# Fitting a nanobody to a charged helical surface of FMN reductase

Charged side chains are comfortable in water, and a binder that covers them must replace the interactions it takes away. That was the problem at this site on FMN reductase from Sorangium cellulosum, a largely helical surface where acidic and basic residues lay among hydrophobic ones. The structures and changes in binding described here were predicted by computation, not measured.

Target sequence: MSGIAIITGSVSARSKTAALAARIAARLGREGFRVTTVNVRDLPAEDVLFGRVDSPAVADAARIVAEASGVVIATPIYKASYTGALKAFLDLLPQFGLAGKAVLPLATGGTLAHVLAIDYGLRPVLQSLGARHVLPGLFLLDKALRLGEDGALEIDDELGSKLEEVVRPFIDSVLREGLPLPARDVAA

Starting nanobody (VHH): QVQLVESGGGSVQAGGSLRLSCAASGRTDGIYLMAWFRQAPGKERENVAVILILSGRTYYAESVKGRFTISRDNAKNTVYLQMNSLKPEDTAVYYCAARAPSGPSGGYGEYYNYWGQGTQVTVSS

Structure prediction before any mutation:
């Protein structure tokens, strides 16, 4: 089955965003995808910040992204934008490092004032990296995200419905990855 | 709207072969892909193979790669699962499933809109 990479931009050890990413990973794994999570905060901070692309940890993270047919990006919104840690990692991807991939952006934040952070902040970066299909994504308020005592995100019917509205089209897009583009058929 | 009917299940000895068929009927024009799943007793249902209807592109679980082949009839919404070199661990109920994005939606965790009733495959050692 196709490989999926999940990139988390959280800088907190016990992040609701990371818990959301873990539930998305499990959901995609049940469909038969091989899912690998890259938590940017777990990469050596100096290697990421100073652009050490040959760092073994950074190189391995970039390889996971390069081999994936789909990428989920889960980030909290700080200061009206995705995190600086996420951007620092994305800066280390090669030119067109998302070429051919479906990308699902997920954002969490404290206020609806940040609902446009995906479209005006993150989406241009993902498109600049050559993503084949950047899905609309989903913004979730932090207060709608509840963690159980084990740190796992609790999913009630309302949250589950919102998640499925974006996960199913992402799966559809990932599975269409190998279709020939009509513009390449010049004999038509 | 769509009905899926599996056939071709049965018993074989290890090393043998079986071919399963799944016929889709009804409003089939919206089917995007079809898949085979299996569920062994006491285990979770697992995806075995997927075929995209328009492109014919296929995907397989690692446990069946090289042994199982999913295919379809070009003129019909019928898919097949050719199962070669069968092992006792392949024993399961095999289900056909279809994804139609405009079809009825399930709850959280349900990607496929339509499911067959299943057909038993038993592989004896």
């Amino acid at each position: 089955m196709s490989g999926i990479a999940i990139i988390t931009g959280s800088v907190s050890a016990r992040s609701k965003t990371a818990a959301l990413a873990a539930r998305i990973a499990a959901r995609l794994g049940r469909e038969g995808f091989r899912v690998t999570t890259v938590n940017v905060r777990d990469l050596p901070a100096e290697d990421v910040l100073f652009g050490r692309v040959d760092s073994p940890a950074v190189a391995d993270a970039a390889r996971i992204v390069a081999e994936a047919s789909g990428v989920v990006i889960a980030t909290p919104i700080y200061k009206a934008s995705y995190t600086g840690a996420l951007k620092a990692f994305l800066d280390l991807l090669p030119q067109f490092g998302l070429a051919g991939k479906a990308v699902l952006p997920l954002a969490t934040g404290g206020t609806l004032a940040h609902v446009l952070a995906i479209d005006y902040g993150l989406r241009p970066v993902l498109q600049s990296l050559g993503a084949r299909h950047v899905l609309p994504g989903l913004f979730l308020l932090d207060k709608a995200l509840r963690l159980g005592e084990d740190g796992a995100l609790e999913i009630d019917d309302e949250l589950g419905s919102k998640l499925e509205e974006v996960v199913r089209p992402f799966i559809d897009s990932v599975l269409r990855e190998g279709l020939p583009l009509p513009a390449r058929d010049v004999a038509a | 709207q769509v009905q899926l009917v599996e056939s071709g299940g049965g018993s074989v000895q290890a090393g043998g072969s079986l071919r399963l068929s799944c016929a889709a009927s009804g409003r089939t024009d919206g089917i995007y892909l079809m898949a085979w799943f299996r569920q062994a007793p006491g285990k979770e249902r697992e995806n075995v193979a997927v075929i995209l209807i328009l492109s014919g592109r296929t995907y397989y679980a690692e446990s069946v790669k090289g042994r199982f082949t999913i295919s379809r009839d070009n003129a019909k919404n019928t898919v097949y699962l050719q199962m070669n070199s069968l092992k006792p661990e392949d024993t399961a109920v095999y289900y056909c499933a279809a994804r139609a994005p405009s079809g009825p939606s399930g709850g959280y965790g349900e990607y496929y809109n339509y499911w067959g009733q299943g057909t038993q495959v038993t592989v004896s050692s």

Residues were numbered sequentially along each chain, without an antibody numbering scheme. Every substitution was made in the nanobody. Each design was built on the current lead, initially the starting nanobody, and replaced it only by improving on it.

## Tyr59His

Tyr59, in CDR2, rested against the target's Met1 and Leu175. Against the target, the Tyr59His variant was predicted to perform far worse than the current lead. It could not be placed reliably on the target. The smaller, more polar ring may have covered those hydrophobic residues less well in this arrangement.

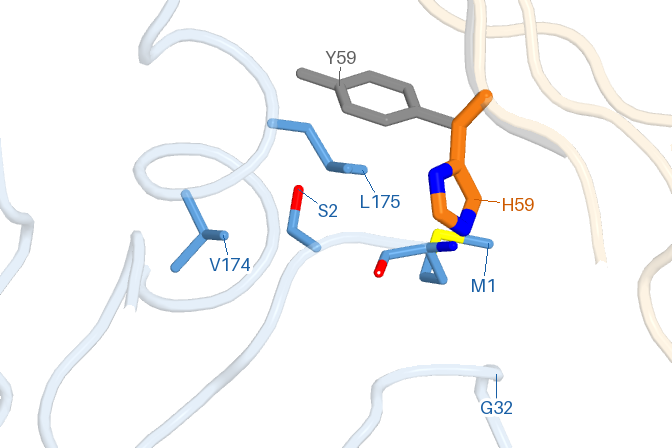
Tyr59His overlaid on the earlier pose near target Met1, Ser2 and Leu175, with the old side chain gray, the new one orange and target residues blue. Each close-up shows one of several predicted models, with close polar atoms joined by dashes; the text follows the consensus of the predictions, so the two can differ.

## Tyr32Trp

Tyr32, in CDR1, lay against the target's Asp172 and Arg176 and hydrogen-bonded to the Asp172 backbone. The Tyr32Trp variant's modelled binding fell far short of the current lead's. Its position on the target was uncertain, but the larger, rigid indole may have been hard to fit beside the helix.

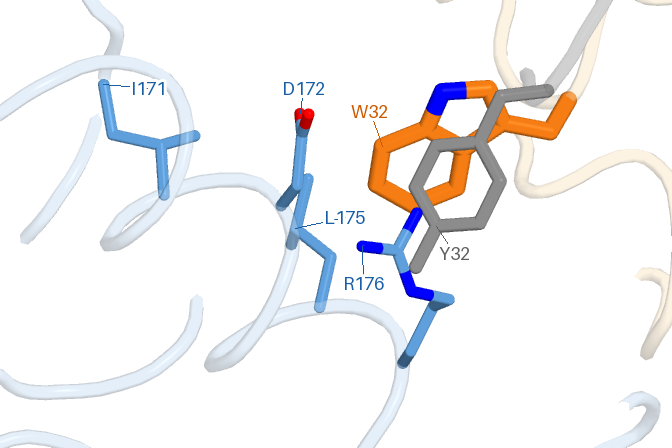
Tyr32Trp near target Asp172, Leu175 and Arg176.

## Gly109Ala

Gly109, in CDR3, hydrogen-bonded through its backbone to the target's Glu164. The Gly109Ala variant was predicted to be much the weaker binder, and no dependable complex emerged. Alanine adds only a methyl group, so the loop may have needed glycine's compactness or its unusual backbone angles.

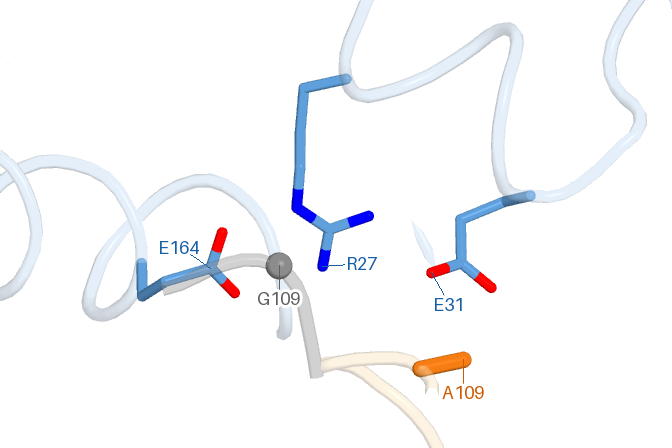
Gly109Ala overlaid on the earlier pose near target Arg27, Glu31 and Glu164.

## Tyr32Met

Methionine next replaced the CDR1 tyrosine that touched the target's Asp172 and Arg176. In the prediction, the Tyr32Met variant performed better than the current lead, and it took over that role.

Met32 gave up the hydrogen bond but touched the target's Leu175 as well as Asp172 and Arg176. The nanobody shifted, losing its Asn47 hydrogen bond to the target's Glu31 backbone and its Tyr59 contact with Leu175. A flexible, nonpolar chain probably followed the helix surface more easily than either aromatic ring.

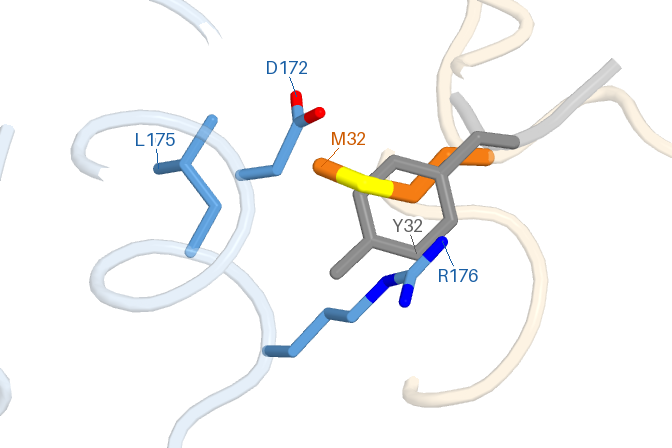
Tyr32Met near target Asp172, Leu175 and Arg176.

## Arg99Asn, Pro101Ala, Gly106Leu and Gly107Thr

In CDR3, Arg99 formed a salt bridge with the target's Asp172 while lying against the like-charged Arg168. Pro101 grazed the target's Asp172 and Arg176, and the backbones of Gly106 and Gly107 hydrogen-bonded to Arg168.

This variant's computed binding greatly underperformed the Met32 lead, leaving its contacts unresolved. Losing the salt bridge or crowding the glycine positions could each have contributed.

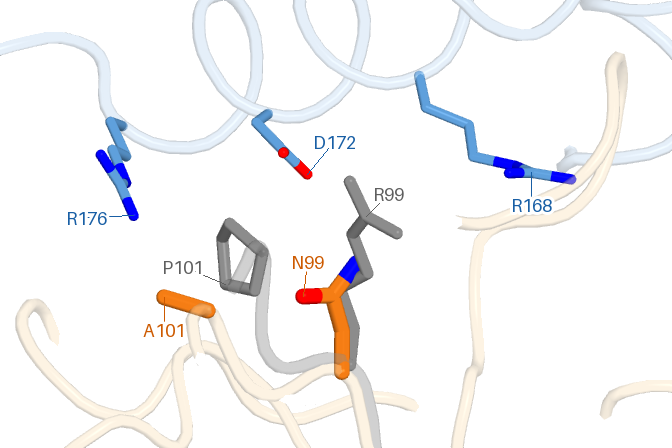
Arg99Asn and Pro101Ala overlaid on the earlier pose near target Arg168, Asp172 and Arg176.

## Ser105Asp, Gly106Ala, Gly107Arg and Tyr111His

Also in CDR3, Ser105 brushed the target's Arg168, to which both glycines hydrogen-bonded. Tyr111 lay against the target's Glu31, Arg168 and Ile171 and hydrogen-bonded to Asp172.

The variant was expected to bind far more weakly than the current lead, and its placement was unclear. Arg107 may have brought positive charge too near the target's Arg168, and histidine offered less reach than tyrosine, but neither effect was isolated.

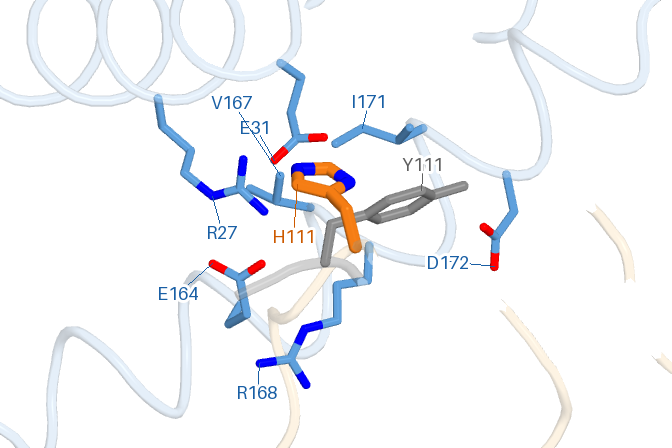
Tyr111His overlaid on the earlier pose near target Glu31, Arg168, Ile171 and Asp172.

## Gly106Glu

This substitution put an acid on a residue whose backbone hydrogen-bonded to the target's Arg168. The Gly106Glu variant was predicted to perform far worse than the current lead, with no trustworthy binding geometry. Any attraction between the opposite charges was apparently outweighed by the cost of replacing glycine.

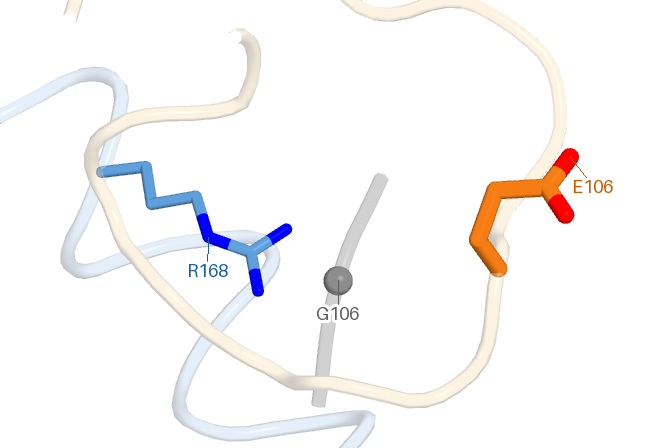
Gly106Glu overlaid on the earlier pose beside target Arg168.

## Gly106Asp, Gly109Asp, Glu110Gln and Tyr111Val

The backbones of Gly106 and Glu110 bonded to the target's Arg168, and that of Gly109 to Glu164. Tyr111 spanned the target's Glu31, Arg168, Ile171 and Asp172.

Modelled binding lagged far behind the current lead's, and no interface could be assigned with confidence. Two glycines and an aromatic ring were lost together, and Asp109 may have been repelled by the target's Glu164, so no single cause stood out.

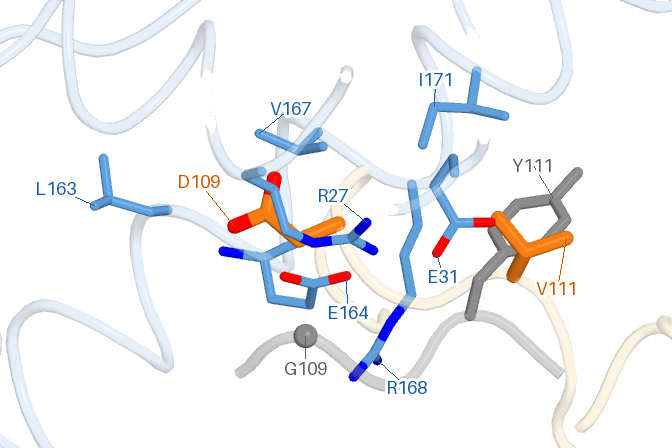
Tyr111Val and Gly109Asp overlaid on the earlier pose near target Glu31, Glu164, Arg168 and Ile171.

## Leu54Asn

Leu54, in CDR2, made no lasting contact with the target. The Leu54Asn variant was computed to be by far the weaker binder, and it had no well-defined pose. The contacts did not explain this result.

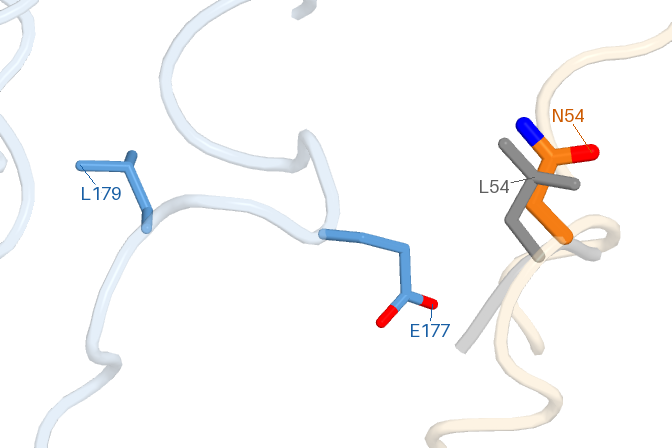
Leu54Asn with target Glu177 and Leu179.

## Arg99Ser, Gly106Lys, Gly107Phe and Gly109Asn

These substitutions replaced the salt-bridge partner of the target's Asp172 and the glycines bonded to its Arg168 and Glu164. The variant performed far worse than the current lead in the prediction, which left its orientation in doubt. The missing ion pair, the added bulk and a lysine near the target's Arg168 were all plausible causes.

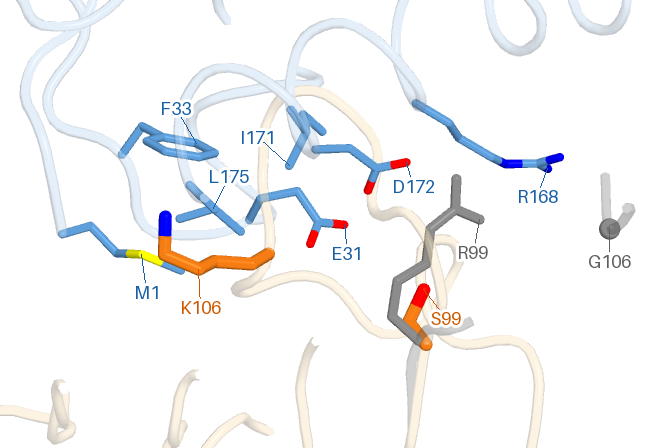
Arg99Ser and Gly106Lys overlaid on the earlier pose near target Arg168, Ile171 and Asp172.

## Leu52Val

Leu52, in CDR2, made a hydrophobic contact with the target's Leu175. The Leu52Val variant's predicted binding fell well below the current lead's, and no reliable complex was found. With its neighbors unchanged, the shorter valine may have left a gap.

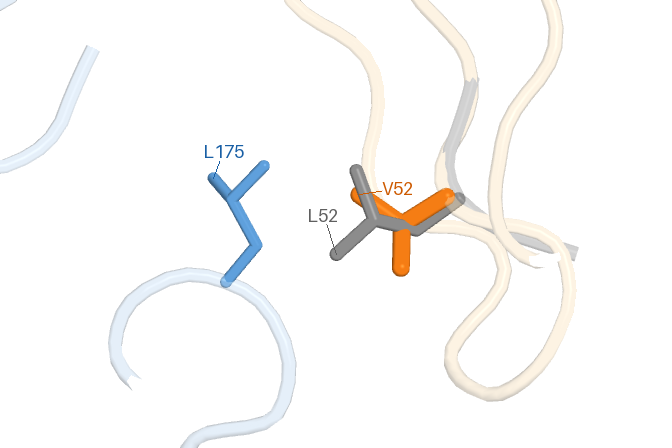
Leu52Val overlaid on the earlier pose beside target Leu175.

## Leu52Tyr

The same leucine, lying against the target's Leu175, was exchanged for a larger residue. The Leu52Tyr variant was expected to be much weaker than the current lead, and its contacts could not be established. Taken with valine, this suggested that the lead's arrangement called for a leucine-sized side chain.

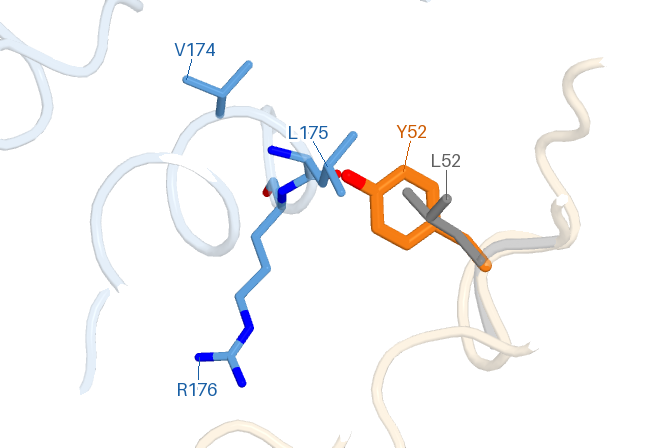
Leu52Tyr overlaid on the earlier pose near target Val174, Leu175 and Arg176.

## Gly106Ser

Here a small polar residue replaced Gly106, whose backbone bonded to the target's Arg168. The Gly106Ser variant was predicted to perform worse than the current lead.

Ser106 kept the hydrogen bond, but the nanobody's Tyr108 left the target's Arg27 and Leu163 and met Glu164. Even a small side chain seemed to disturb the loop, consistent with the heavier predicted penalty for glutamate.

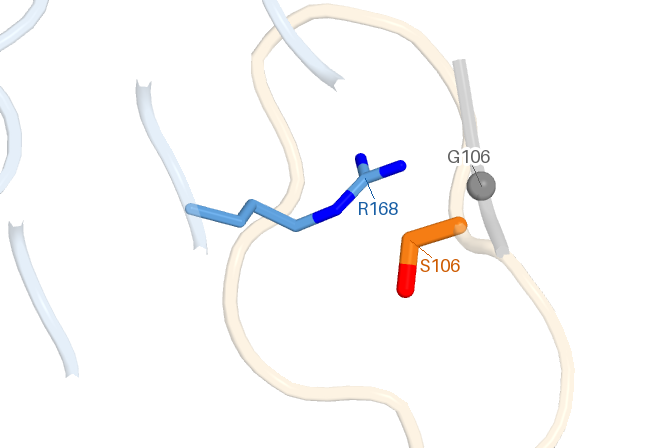
Gly106Ser beside target Arg168.

## Leu52Val, Tyr59His, Ala100Asp and Ser105Pro

In CDR2 of the current lead, Leu52 touched the target's Leu175, while Tyr59 no longer had a steady partner. In CDR3, Ala100 had none either, and Ser105 only skimmed the target's Arg168. This variant's predicted binding far outperformed the current lead's, and it became the new lead, carrying these substitutions along with Met32.

Val52 now met the target's Arg176. His59 lay against the target's Met1 and Leu175 and hydrogen-bonded to Ser2 and the Leu175 backbone. Asp100 made no persistent contact, and Pro105 remained marginal.

Elsewhere, the nanobody's Leu33 regained the target's Leu175, Tyr60 recovered its backbone pairing with Met1, and Arg57 bonded to the Glu177 backbone. Met32 lost the target's Leu175, and Tyr108 lost Arg27.

Leu52Val and Tyr59His had each been strongly unfavorable singly, although His59 had been tried before Met32 was present. Together, the smaller side chains may have let CDR2 settle where histidine could reach polar partners. Asp100 and Pro105 could also have shaped CDR3, so no one substitution earned the credit.

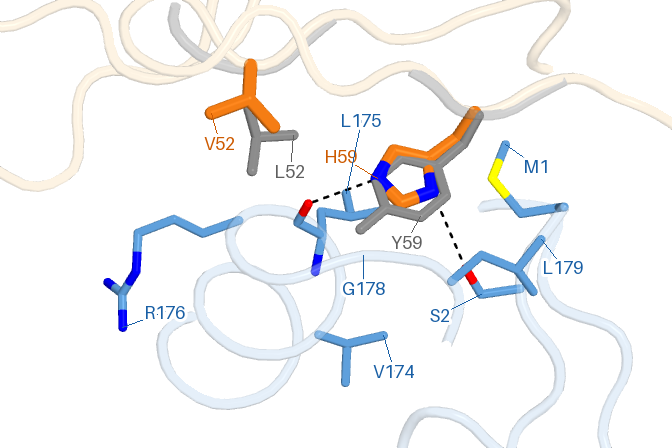
Tyr59His and Leu52Val near target Met1, Ser2, Leu175 and Arg176, with the old binder overlaid on the new pose.

## Tyr111Gly

Tyr111 rested on the target's Glu31, Arg168, Ile171 and Asp172 and hydrogen-bonded to Asp172. Built from the new lead, the Tyr111Gly variant was modelled as much the weaker binder, without a credible pose. Removing the side chain probably cost both a broad contact surface and a polar anchor.

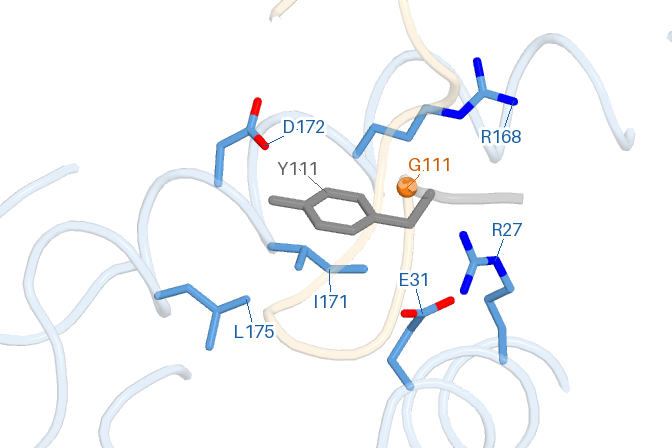
Tyr111Gly overlaid on the earlier pose near target Glu31, Arg168, Ile171 and Asp172.

## Arg99Tyr

Arg99 still paired with the target's Asp172, close to the positive Arg168. The Arg99Tyr variant was predicted to perform far worse than the current lead and could not be positioned with confidence. As with the designs containing asparagine or serine here, the lost salt bridge may have mattered more than any relief from repulsion.

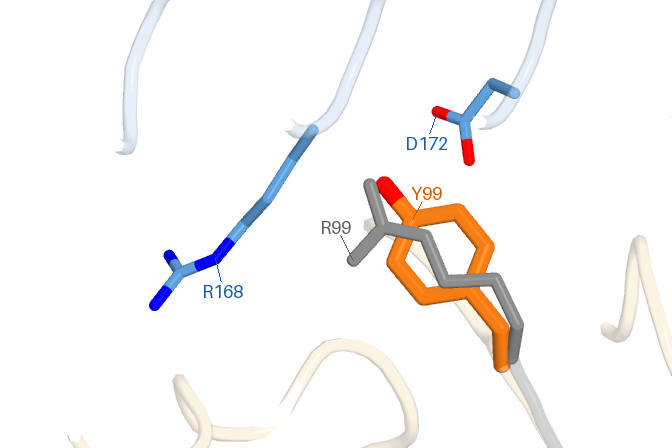
Arg99Tyr overlaid on the earlier pose near target Arg168 and Asp172.

## The resulting design

The best design carried Tyr32Met, Leu52Val, Tyr59His, Ala100Asp and Ser105Pro. It was predicted to bind far better than the starting nanobody, with moderate confidence in the modelled interface.

Final sequence: QVQLVESGGGSVQAGGSLRLSCAASGRTDGIMLMAWFRQAPGKERENVAVIVILSGRTHYAESVKGRFTISRDNAKNTVYLQMNSLKPEDTAVYYCAARDPSGPPGGYGEYYNYWGQGTQVTVSS

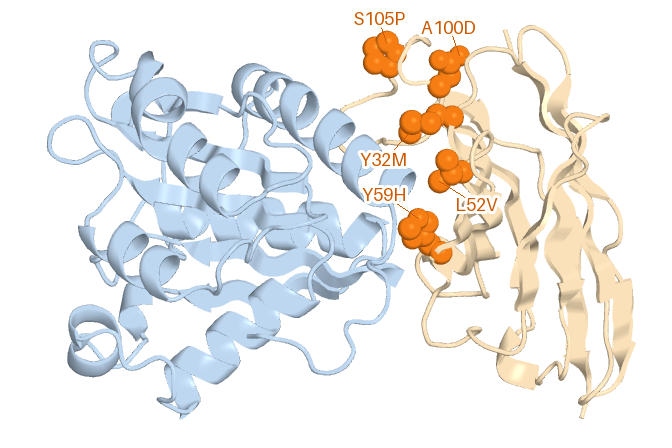
The whole final complex, with the target pale blue, the nanobody pale orange and side chains that differ from the start as orange spheres.

## What this target wanted from a binder

The predictions favored meeting the target's Glu164 and Arg168 with CDR3 backbone, through nanobody positions 106, 107, 109 and 110. Glycine was preferred at 106 and 109, while 107 and 110 were never changed alone. Around the target's Asp172, they favored the positive charge of Arg99, the ring and hydroxyl of Tyr111, and a flexible methionine at 32.

Around the target's Leu175 and N-terminus, the favored arrangement combined nonpolar Leu33 and Val52 with hydrogen bonds from His59, Arg57 and the Tyr60 backbone. Val52 and His59 were favored only as a set with Asp100 and Pro105, in the Met32 background.

The predictions argued against adding side chains to the CDR3 glycines, even an apparently complementary acid, and against removing Arg99 or shrinking Tyr111. They also disfavored tryptophan at 32, tyrosine at 52 and asparagine at 54.